Mutational analysis of a minibinder against a DinB family protein

The target is a DinB family protein from the FCB group of bacteria, possibly a single domain of it: MTASTVGSDFQYLFDRDLGRLAEELEAYPDDAEIWRVAGSIKNSAGTLALHMVGNLMHFVGAVLGETGYVRDREAEFGDRDVPRAELLRRIGECRAVLADVLPALSDTAFREDFPGKLPAQLEGATTHRFLLHLSGHFTWHLGQVDYHRRLLVEG

The starting design is a 91-residue minibinder: SLSNVSFDDEIMEKLFKLMSSFDDPDDKSHDLYKEAKKRYKSGGSGSSKDDAKLLEKLLKELEKEIKYMYDHEQERAKKALKELKEVAKRR

A model of the two together, with the target as the first chain:
Amino acid sequence: MTASTVGSDFQYLFDRDLGRLAEELEAYPDDAEIWRVAGSIKNSAGTLALHMVGNLMHFVGAVLGETGYVRDREAEFGDRDVPRAELLRRIGECRAVLADVLPALSDTAFREDFPGKLPAQLEGATTHRFLLHLSGHFTWHLGQVDYHRRLLVEG
Amino acid sequence: SLSNVSFDDEIMEKLFKLMSSFDDPDDKSHDLYKEAKKRYKSGGSGSSKDDAKLLEKLLKELEKEIKYMYDHEQERAKKALKELKEVAKRR
Repeated sequence: MTASTVGSDFQYLFDRDLGRLAEELEAYPDDAEIWRVAGSIKNSAGTLALHMVGNLMHFVGAVLGETGYVRDREAEFGDRDVPRAELLRRIGECRAVLADVLPALSDTAFREDFPGKLPAQLEGATTHRFLLHLSGHFTWHLGQVDYHRRLLVEG
Repeated sequence: SLSNVSFDDEIMEKLFKLMSSFDDPDDKSHDLYKEAKKRYKSGGSGSSKDDAKLLEKLLKELEKEIKYMYDHEQERAKKALKELKEVAKRR
């Protein structure tokens, strides 16, 4: 058995964190609080969740997995009042895509340059380095979701 | 105003700082930035009017993308945008 441990490790981490996002959304007392903004915060937890899912569906799904996913960035930041059940369904869909794509990549694929367009500061990054960036990006937004909930619901 | 711009070291430094504010840039902005880098590497082979047109187009696309940015990154991007415009205006 020669499945990539690097791909499985990334799949494990993203799956764990997508599960944590789902748990955060489930902890809101009602759907409307997911979309609340207050003070200088301009992105609700709902907006962050749409972006976090769209980001992974694009970079892992469409670019690495060639799934045909077409990202709608305007919808990620402009949609409001997407029901919690639909957010959770999309998170589940994302988890399935990652489970299909990441373990199937060879170790060589991770050492090669990322095969898609990259942010300027990551130009020339290997797929391994870029996935480390995506993990940090996801976790950082997950922290924003947690504090959004705690400050707006509990505070 | 972006007249009399070429992609020299100072412009490219500020443009890179601005582009680095975007963790997830749109394809159009990415392609325009790639063209700017190409012109810089070829020694600014286009006229300053042609380079100014490209920079103006890129900045207009990036201004659209700033609307989508997260709160703290939006502030950084706006600051970097202002700095680049100031450098370009001094040309």

The site combines helical residues of the target, including Asn55, Phe59, Arg73, Phe77, His133, Trp140 and His141, with target loops around Lys42 and from Lys117 to Glu123. The binder's first two helices face the latter loop, and its third and fourth helices lie near target Phe77, Trp140 and Lys42. In the loop after the binder's first helix, Asp24 forms salt bridges with target Arg71 and Arg73 and a hydrogen bond with target Asn55.

All structures and binding effects described here are inferred by computation, and none is an experimental observation. Each design is made from the best one so far, called the template, and compared with it. Mutations always refer to the binder.

1. Tyr70Phe, in the loop before the fourth helix, is predicted to be neutral. The tyrosine rests against target Leu48 and His141. The phenylalanine keeps both and also reaches target Asn43, His51 and Phe77, while binder His72 loses its contact with target Trp140. The hydroxyl appears dispensable, and the starting design remains the template.

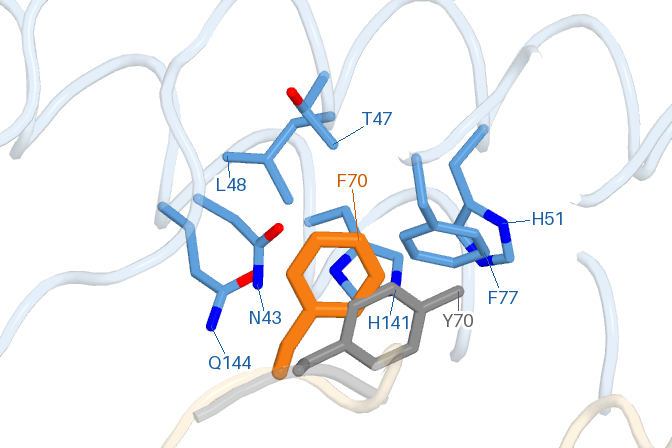
Tyr70Phe near target Leu48, Phe77 and His141, with the old side chain in gray, the new one in orange and target residues in blue. Throughout, dashed lines are the polar contacts of just the one model drawn; the description keeps to bonds found in a majority of the models.

2. Asp23Glu, Asp27Pro and Tyr33Gln together rank far lower, and the complex can no longer be modelled reliably. In the template, loop residue Asp23 hydrogen-bonds to target Gln121 and lies against target His133. In the second helix, Asp27 grazes target Lys117 and Tyr33 covers target Ala120. A longer acid, a constrained backbone or the missing ring could each contribute, and this design does not separate them.

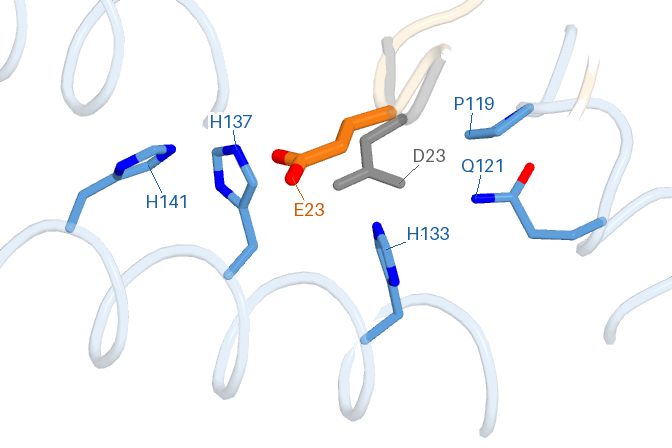
Asp23Glu with target Gln121, His133 and His137.

3. Tyr33Ser alone is predicted to be strongly deleterious and yields no dependable binding geometry. Serine is probably too short to replace the ring that lies over target Ala120, although the tyrosine may also support the binder's own fold. Loss of this ring could likewise be enough to explain the preceding design.

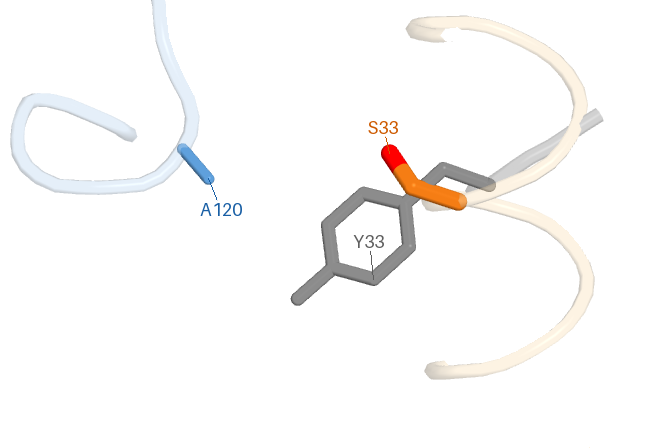
Tyr33Ser beside target Ala120.

4. With Ser20Ala, in the first helix, predicted binding is essentially unchanged. Both side chains are small and only brush target Ala120 and Gln121, so the serine hydroxyl seems to contribute little. The template keeps Ser20.

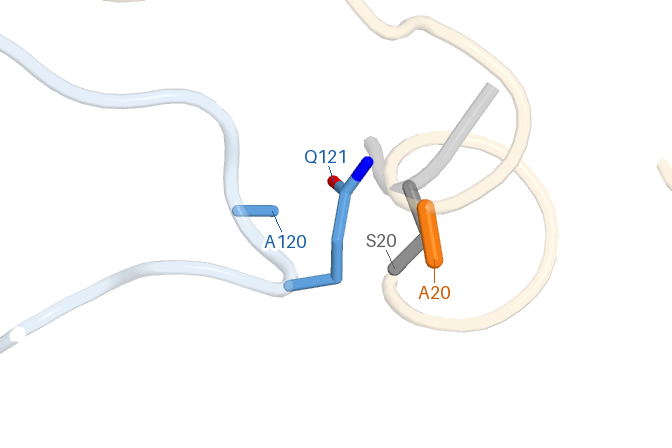
Ser20Ala beside target Ala120 and Gln121.

5. Gln74Met, in the fourth helix, is expected to hurt. Neither residue makes more than marginal contact with target Lys42, and the differences appear elsewhere. Binder Asp23 loses target Gln121 and His133, and binder Phe16 loses target Ala120, while binder Asp24 and Pro25 gain packing against target Arg73, Phe59 and Lys117. A polar residue may be preferable near the lysine, but local contacts do not explain these distant shifts.

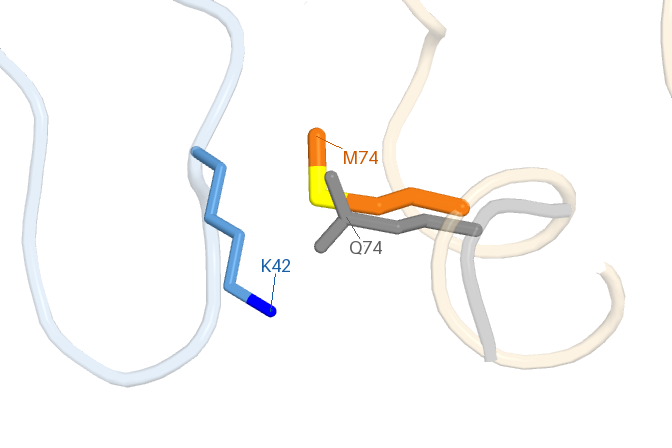
Gln74Met near target Lys42.

6. The combination of Phe22Lys, Asp71Thr and Gln74Asn greatly reduces predicted binding and leaves the binder's placement uncertain. In the template, loop residue Phe22 only skims target Pro119 and Gln121, and Gln74 is similarly peripheral to target Lys42. Asp71, in the fourth helix, sits against target Ile41 and Lys42 and hydrogen-bonds to the lysine's backbone. The penalty could arise there, or from placing a charge where Phe22 may stabilize the binder's loop, but no single mutation can be blamed.

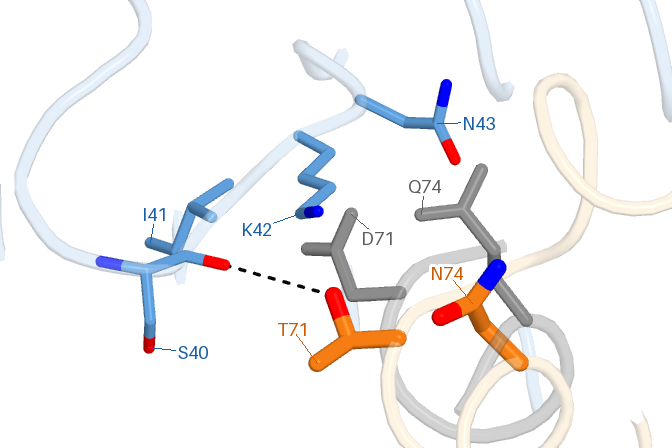
Asp71Thr and Gln74Asn beside the target loop from Ser40 to Asn43.

7. Lys34Gln, in the second helix, is predicted to be beneficial. The lysine has no persistent contact with the target, whereas the glutamine hydrogen-bonds to target Glu123. Although a lysine could in principle pair with this acid, the shorter amide appears better placed to engage it. This design becomes the template.

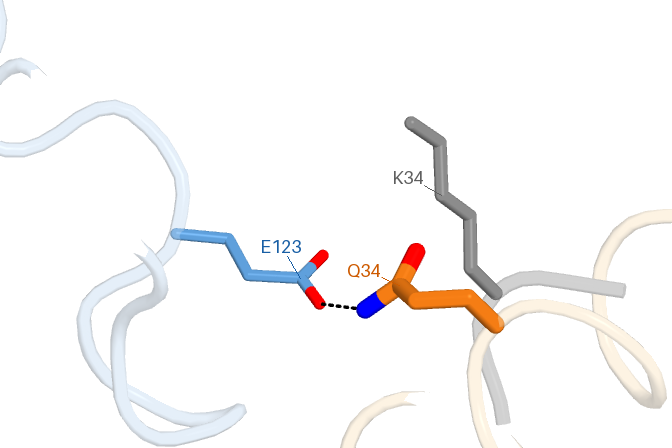
Lys34Gln with target Glu123.

8. Asp26Phe, in the loop after the first helix, ranks higher. The aspartate hardly reaches target Arg73, but the phenylalanine packs against it. An aromatic face suits both the flat guanidinium group and the aliphatic stem of arginine, which plausibly explains the gain. Nearby, binder Asp24 gains packing with target Arg73, Pro25 with target Phe59, and Ser20 with target Gln121, although binder Gln74 loses a hydrogen bond to target Lys42. Phe26 joins Gln34 in the template.

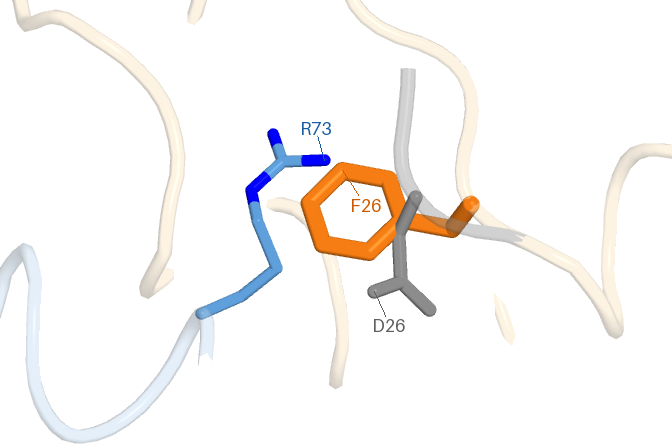
Asp26Phe with target Arg73.

9. Met19Pro, Asp24Leu and Phe26Tyr are jointly predicted to be highly deleterious, with no credible arrangement of the complex. Met19 has little contact with target Ala120 and Gln121, but proline could disrupt the first helix. Leucine cannot reproduce the salt bridges of Asp24 to target Arg71 and Arg73 or its hydrogen bond to target Asn55. Tyrosine retains the kind of ring that meets target Arg73, making the other two mutations likelier causes, though none is tested alone.

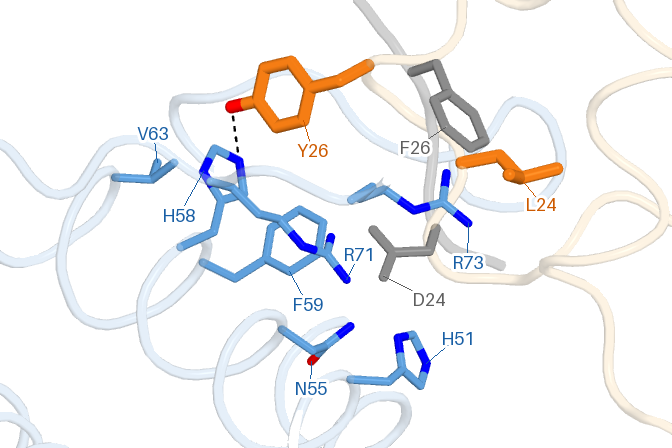
Asp24Leu and Phe26Tyr among target Asn55, Phe59, Arg71 and Arg73.

10. Phe26Ile is expected to hurt substantially. Isoleucine retains only a slight contact with target Arg73, and binder Asp24 and Pro25 both lose their backbone-mediated hydrogen bonds to that arginine. Binder Asp23 also leaves target His133, while Pro25 gains contact with target Lys117. Hydrophobicity alone therefore seems insufficient: a branched side chain lacks the flat face of the ring and may also alter the loop's shape.

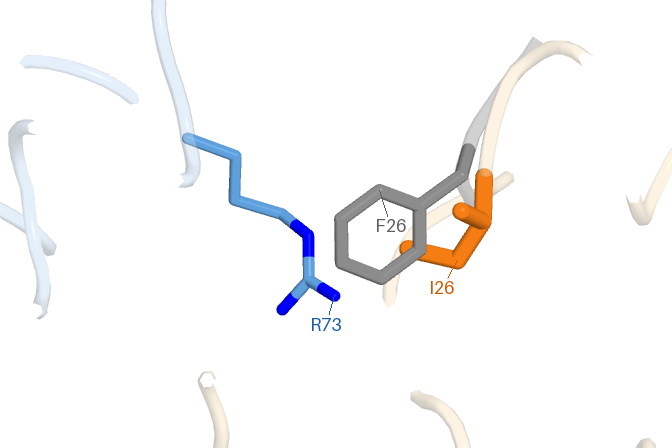
Phe26Ile with target Arg73.

11. Pro25Met ranks much lower, and its bound position cannot be established with confidence. In the template, this loop proline nestles against target Phe59, Leu118 and Pro119 and makes a backbone hydrogen bond with target Arg73. Methionine is also nonpolar, but it is longer and leaves the backbone freer. The compact, rigid ring probably fits this patch while holding its neighbours in position.

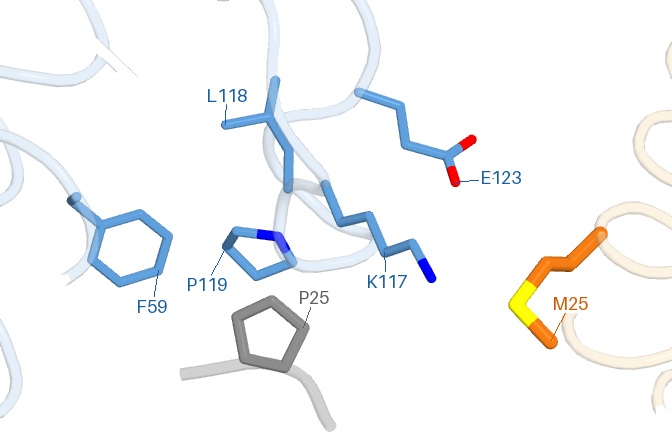
Pro25Met, with the variant overlaid on the earlier design's pose, near target Phe59, Leu118 and Pro119.

12. Predicted binding is reduced by Pro25Thr, Phe26Ser and Tyr70Asp together. Thr25 trades the proline's contacts for a backbone hydrogen bond to target Lys117, and Ser26 gives up target Arg73 for a faint contact with the same lysine. Binder Asp24 also pairs with that lysine and loses target Asn55, while binder Asp23 loses target Gln121 and His133, suggesting a displaced loop. Tyr70, which in this template contacts target Phe77 and His141 and hydrogen-bonds to target Trp140, gives way to an aspartate that keeps only His141. The individual effects are unresolved, as is the reason the penalty is milder than for Pro25Met or Phe26Ile alone.

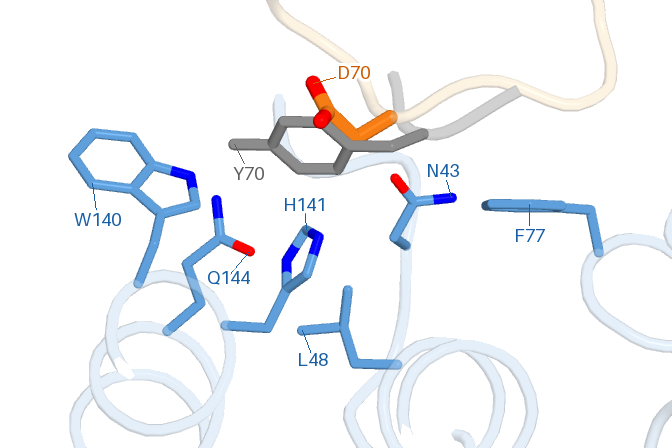
Tyr70Asp near target Phe77, Trp140 and His141.

13. Ser20Ala, Tyr70Ser and His72Asp in combination are expected to help. Ala20 preserves the serine's contact with target Gln121. Ser70 gives up the tyrosine's packing and its hydrogen bond to target Trp140, remaining only loosely associated with target Asn43, Phe77 and His141. In the fourth helix, Asp72 lies against target Trp140 and hydrogen-bonds to it, where His72 has no stable contact in the template. Binder Tyr68 loses packing with target Arg73. A carboxylate is a good acceptor for the indole NH, and the smaller residue at 70 may give it access. Ser20Ala is neutral on an earlier template, which points toward the other two mutations without isolating either. All three are carried forward.

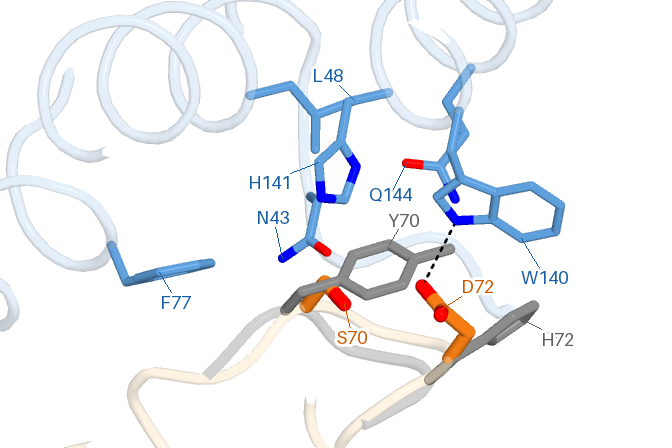
Tyr70Ser and His72Asp near target Phe77, Trp140 and His141.

14. Gln74Glu ranks about level with the template. The glutamate forms a salt bridge with target Lys42, which the glutamine scarcely contacts. An exposed ion pair may gain little over the hydration of its separate charges. Gln74 is retained.

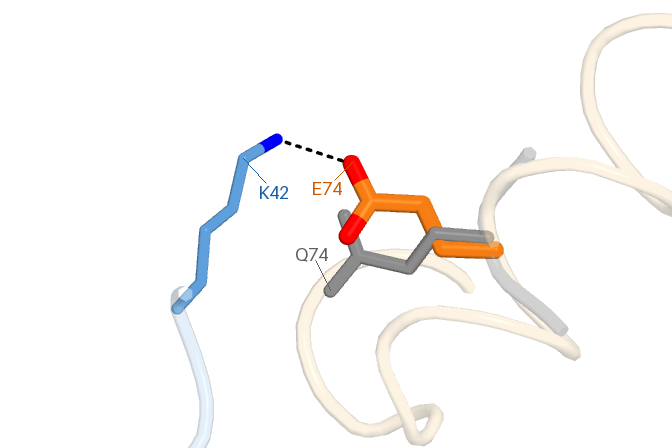
Gln74Glu with target Lys42.

15. Met19His, in the first helix, is predicted to be deleterious. Both residues lie at the fringe of target Ala120 and Gln121. Binder Asp23 loses its hydrogen bond to target Gln121 and gains contact with target His137, while binder Pro25 and Ser70 pick up target Lys117 and Phe77, respectively. The effect is probably indirect, perhaps through poorer support of the adjoining loop.

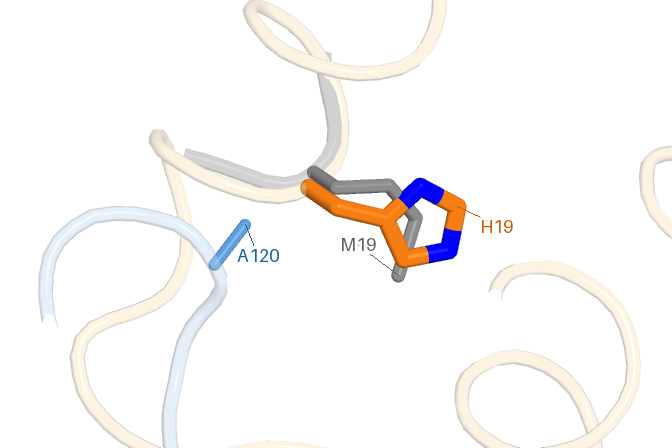
Met19His near target Ala120.

16. The design combining Phe16His, Ala20Arg and Asp72Ile ranks lower. In the first helix, His16 fails to maintain the phenylalanine's packing against target Ala120 and Gln121, although Arg20 extends to both where alanine meets only Gln121. Ile72 cannot accept a hydrogen bond through its side chain and hardly reaches target Trp140. Either loss could account for the result, and the arginine's own effect is unknown.

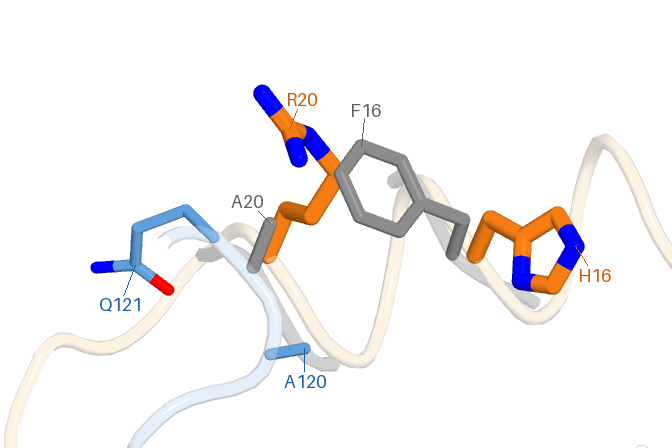
Ala20Arg and Phe16His beside target Ala120 and Gln121.

17. Asp71Tyr leaves predicted binding about the same. The aspartate lies against target Lys42 and Asn43 and hydrogen-bonds to the backbone of both. Tyrosine loses those side-chain bonds but keeps the packing on Lys42 and a bond from its own backbone to Asn43. Binder Tyr68 exchanges a backbone hydrogen bond to target Arg73 for packing against it. The retained contacts appear sufficient, and the template is unchanged.

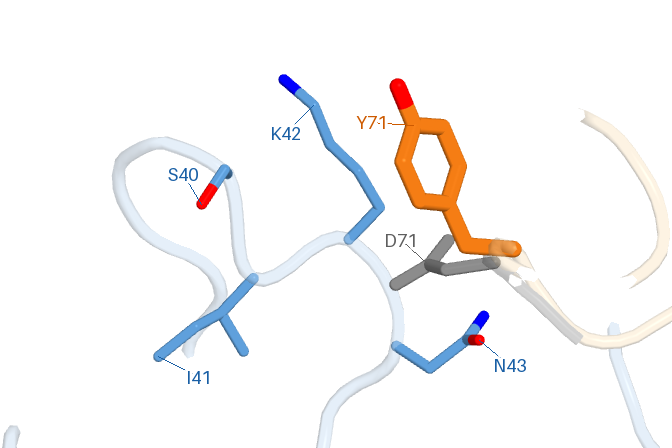
Asp71Tyr beside target Ile41, Lys42 and Asn43.

18. Tyr68Met, in the third helix, is predicted to be neutral. The tyrosine contacts target Glu74 and Phe77 and makes a backbone hydrogen bond with target Arg73, whereas methionine lies against Arg73 and Glu74. This surface seems to accept either large side chain, and Tyr68 stays.

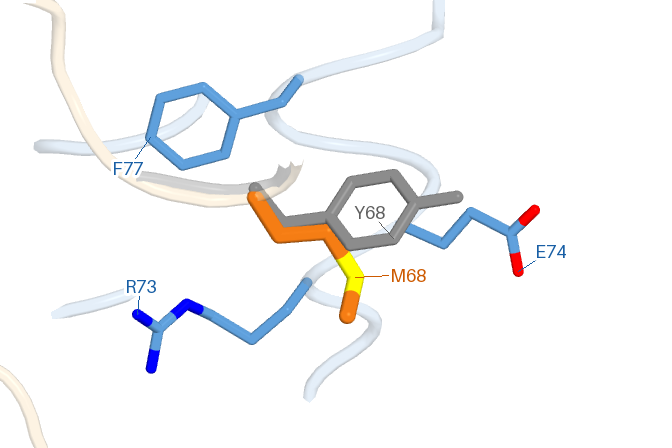
Tyr68Met with target Arg73, Glu74 and Phe77.

The best design overall is design 13, which carries Ser20Ala, Asp26Phe, Lys34Gln, Tyr70Ser and His72Asp: SLSNVSFDDEIMEKLFKLMASFDDPFDKSHDLYQEAKKRYKSGGSGSSKDDAKLLEKLLKELEKEIKYMSDDEQERAKKALKELKEVAKRR

It ranks far higher than the starting design, and its interface is predicted with confidence. Binder Asp27 and Asp31 both form salt bridges with target Lys117, and binder Lys37 pairs with target Glu123. The Gln34 hydrogen bond is not among the steady contacts of this model, and binder Lys78 lies close to the like charge of target Lys42.

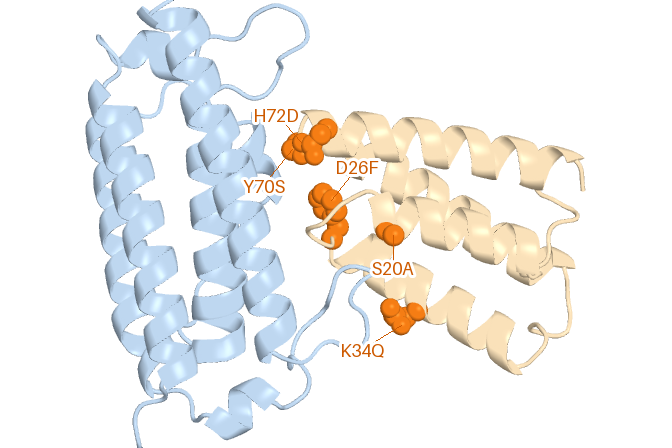
The complete final complex, with the target in pale blue, the binder in pale orange and side chains that differ from the start as orange spheres.

The predictions favor an interface centred on binder residues 23 to 26. Asp23 meets target Gln121 and His133, and Asp24 supplies an acid for target Arg71, Arg73 and Asn55, although neither is mutated alone. Single mutations give firmer support to a rigid proline at 25 against target Phe59, Leu118 and Pro119, an aromatic ring at 26 against target Arg73, tyrosine at 33 over target Ala120, and glutamine at 34 near target Glu123. Combined mutations suggest keeping phenylalanine at 16 and pairing a small residue at 70 with an aspartate at 72 for target Trp140.

Positions 20, 68, 70 and 71 tolerate at least some substitution, and 74 accepts either glutamine or glutamate. The predictions disfavor methionine at 25, isoleucine at 26 and serine at 33 most strongly, and also histidine at 19 and methionine at 74, where even marginal contacts with the target do not make a mutation safe.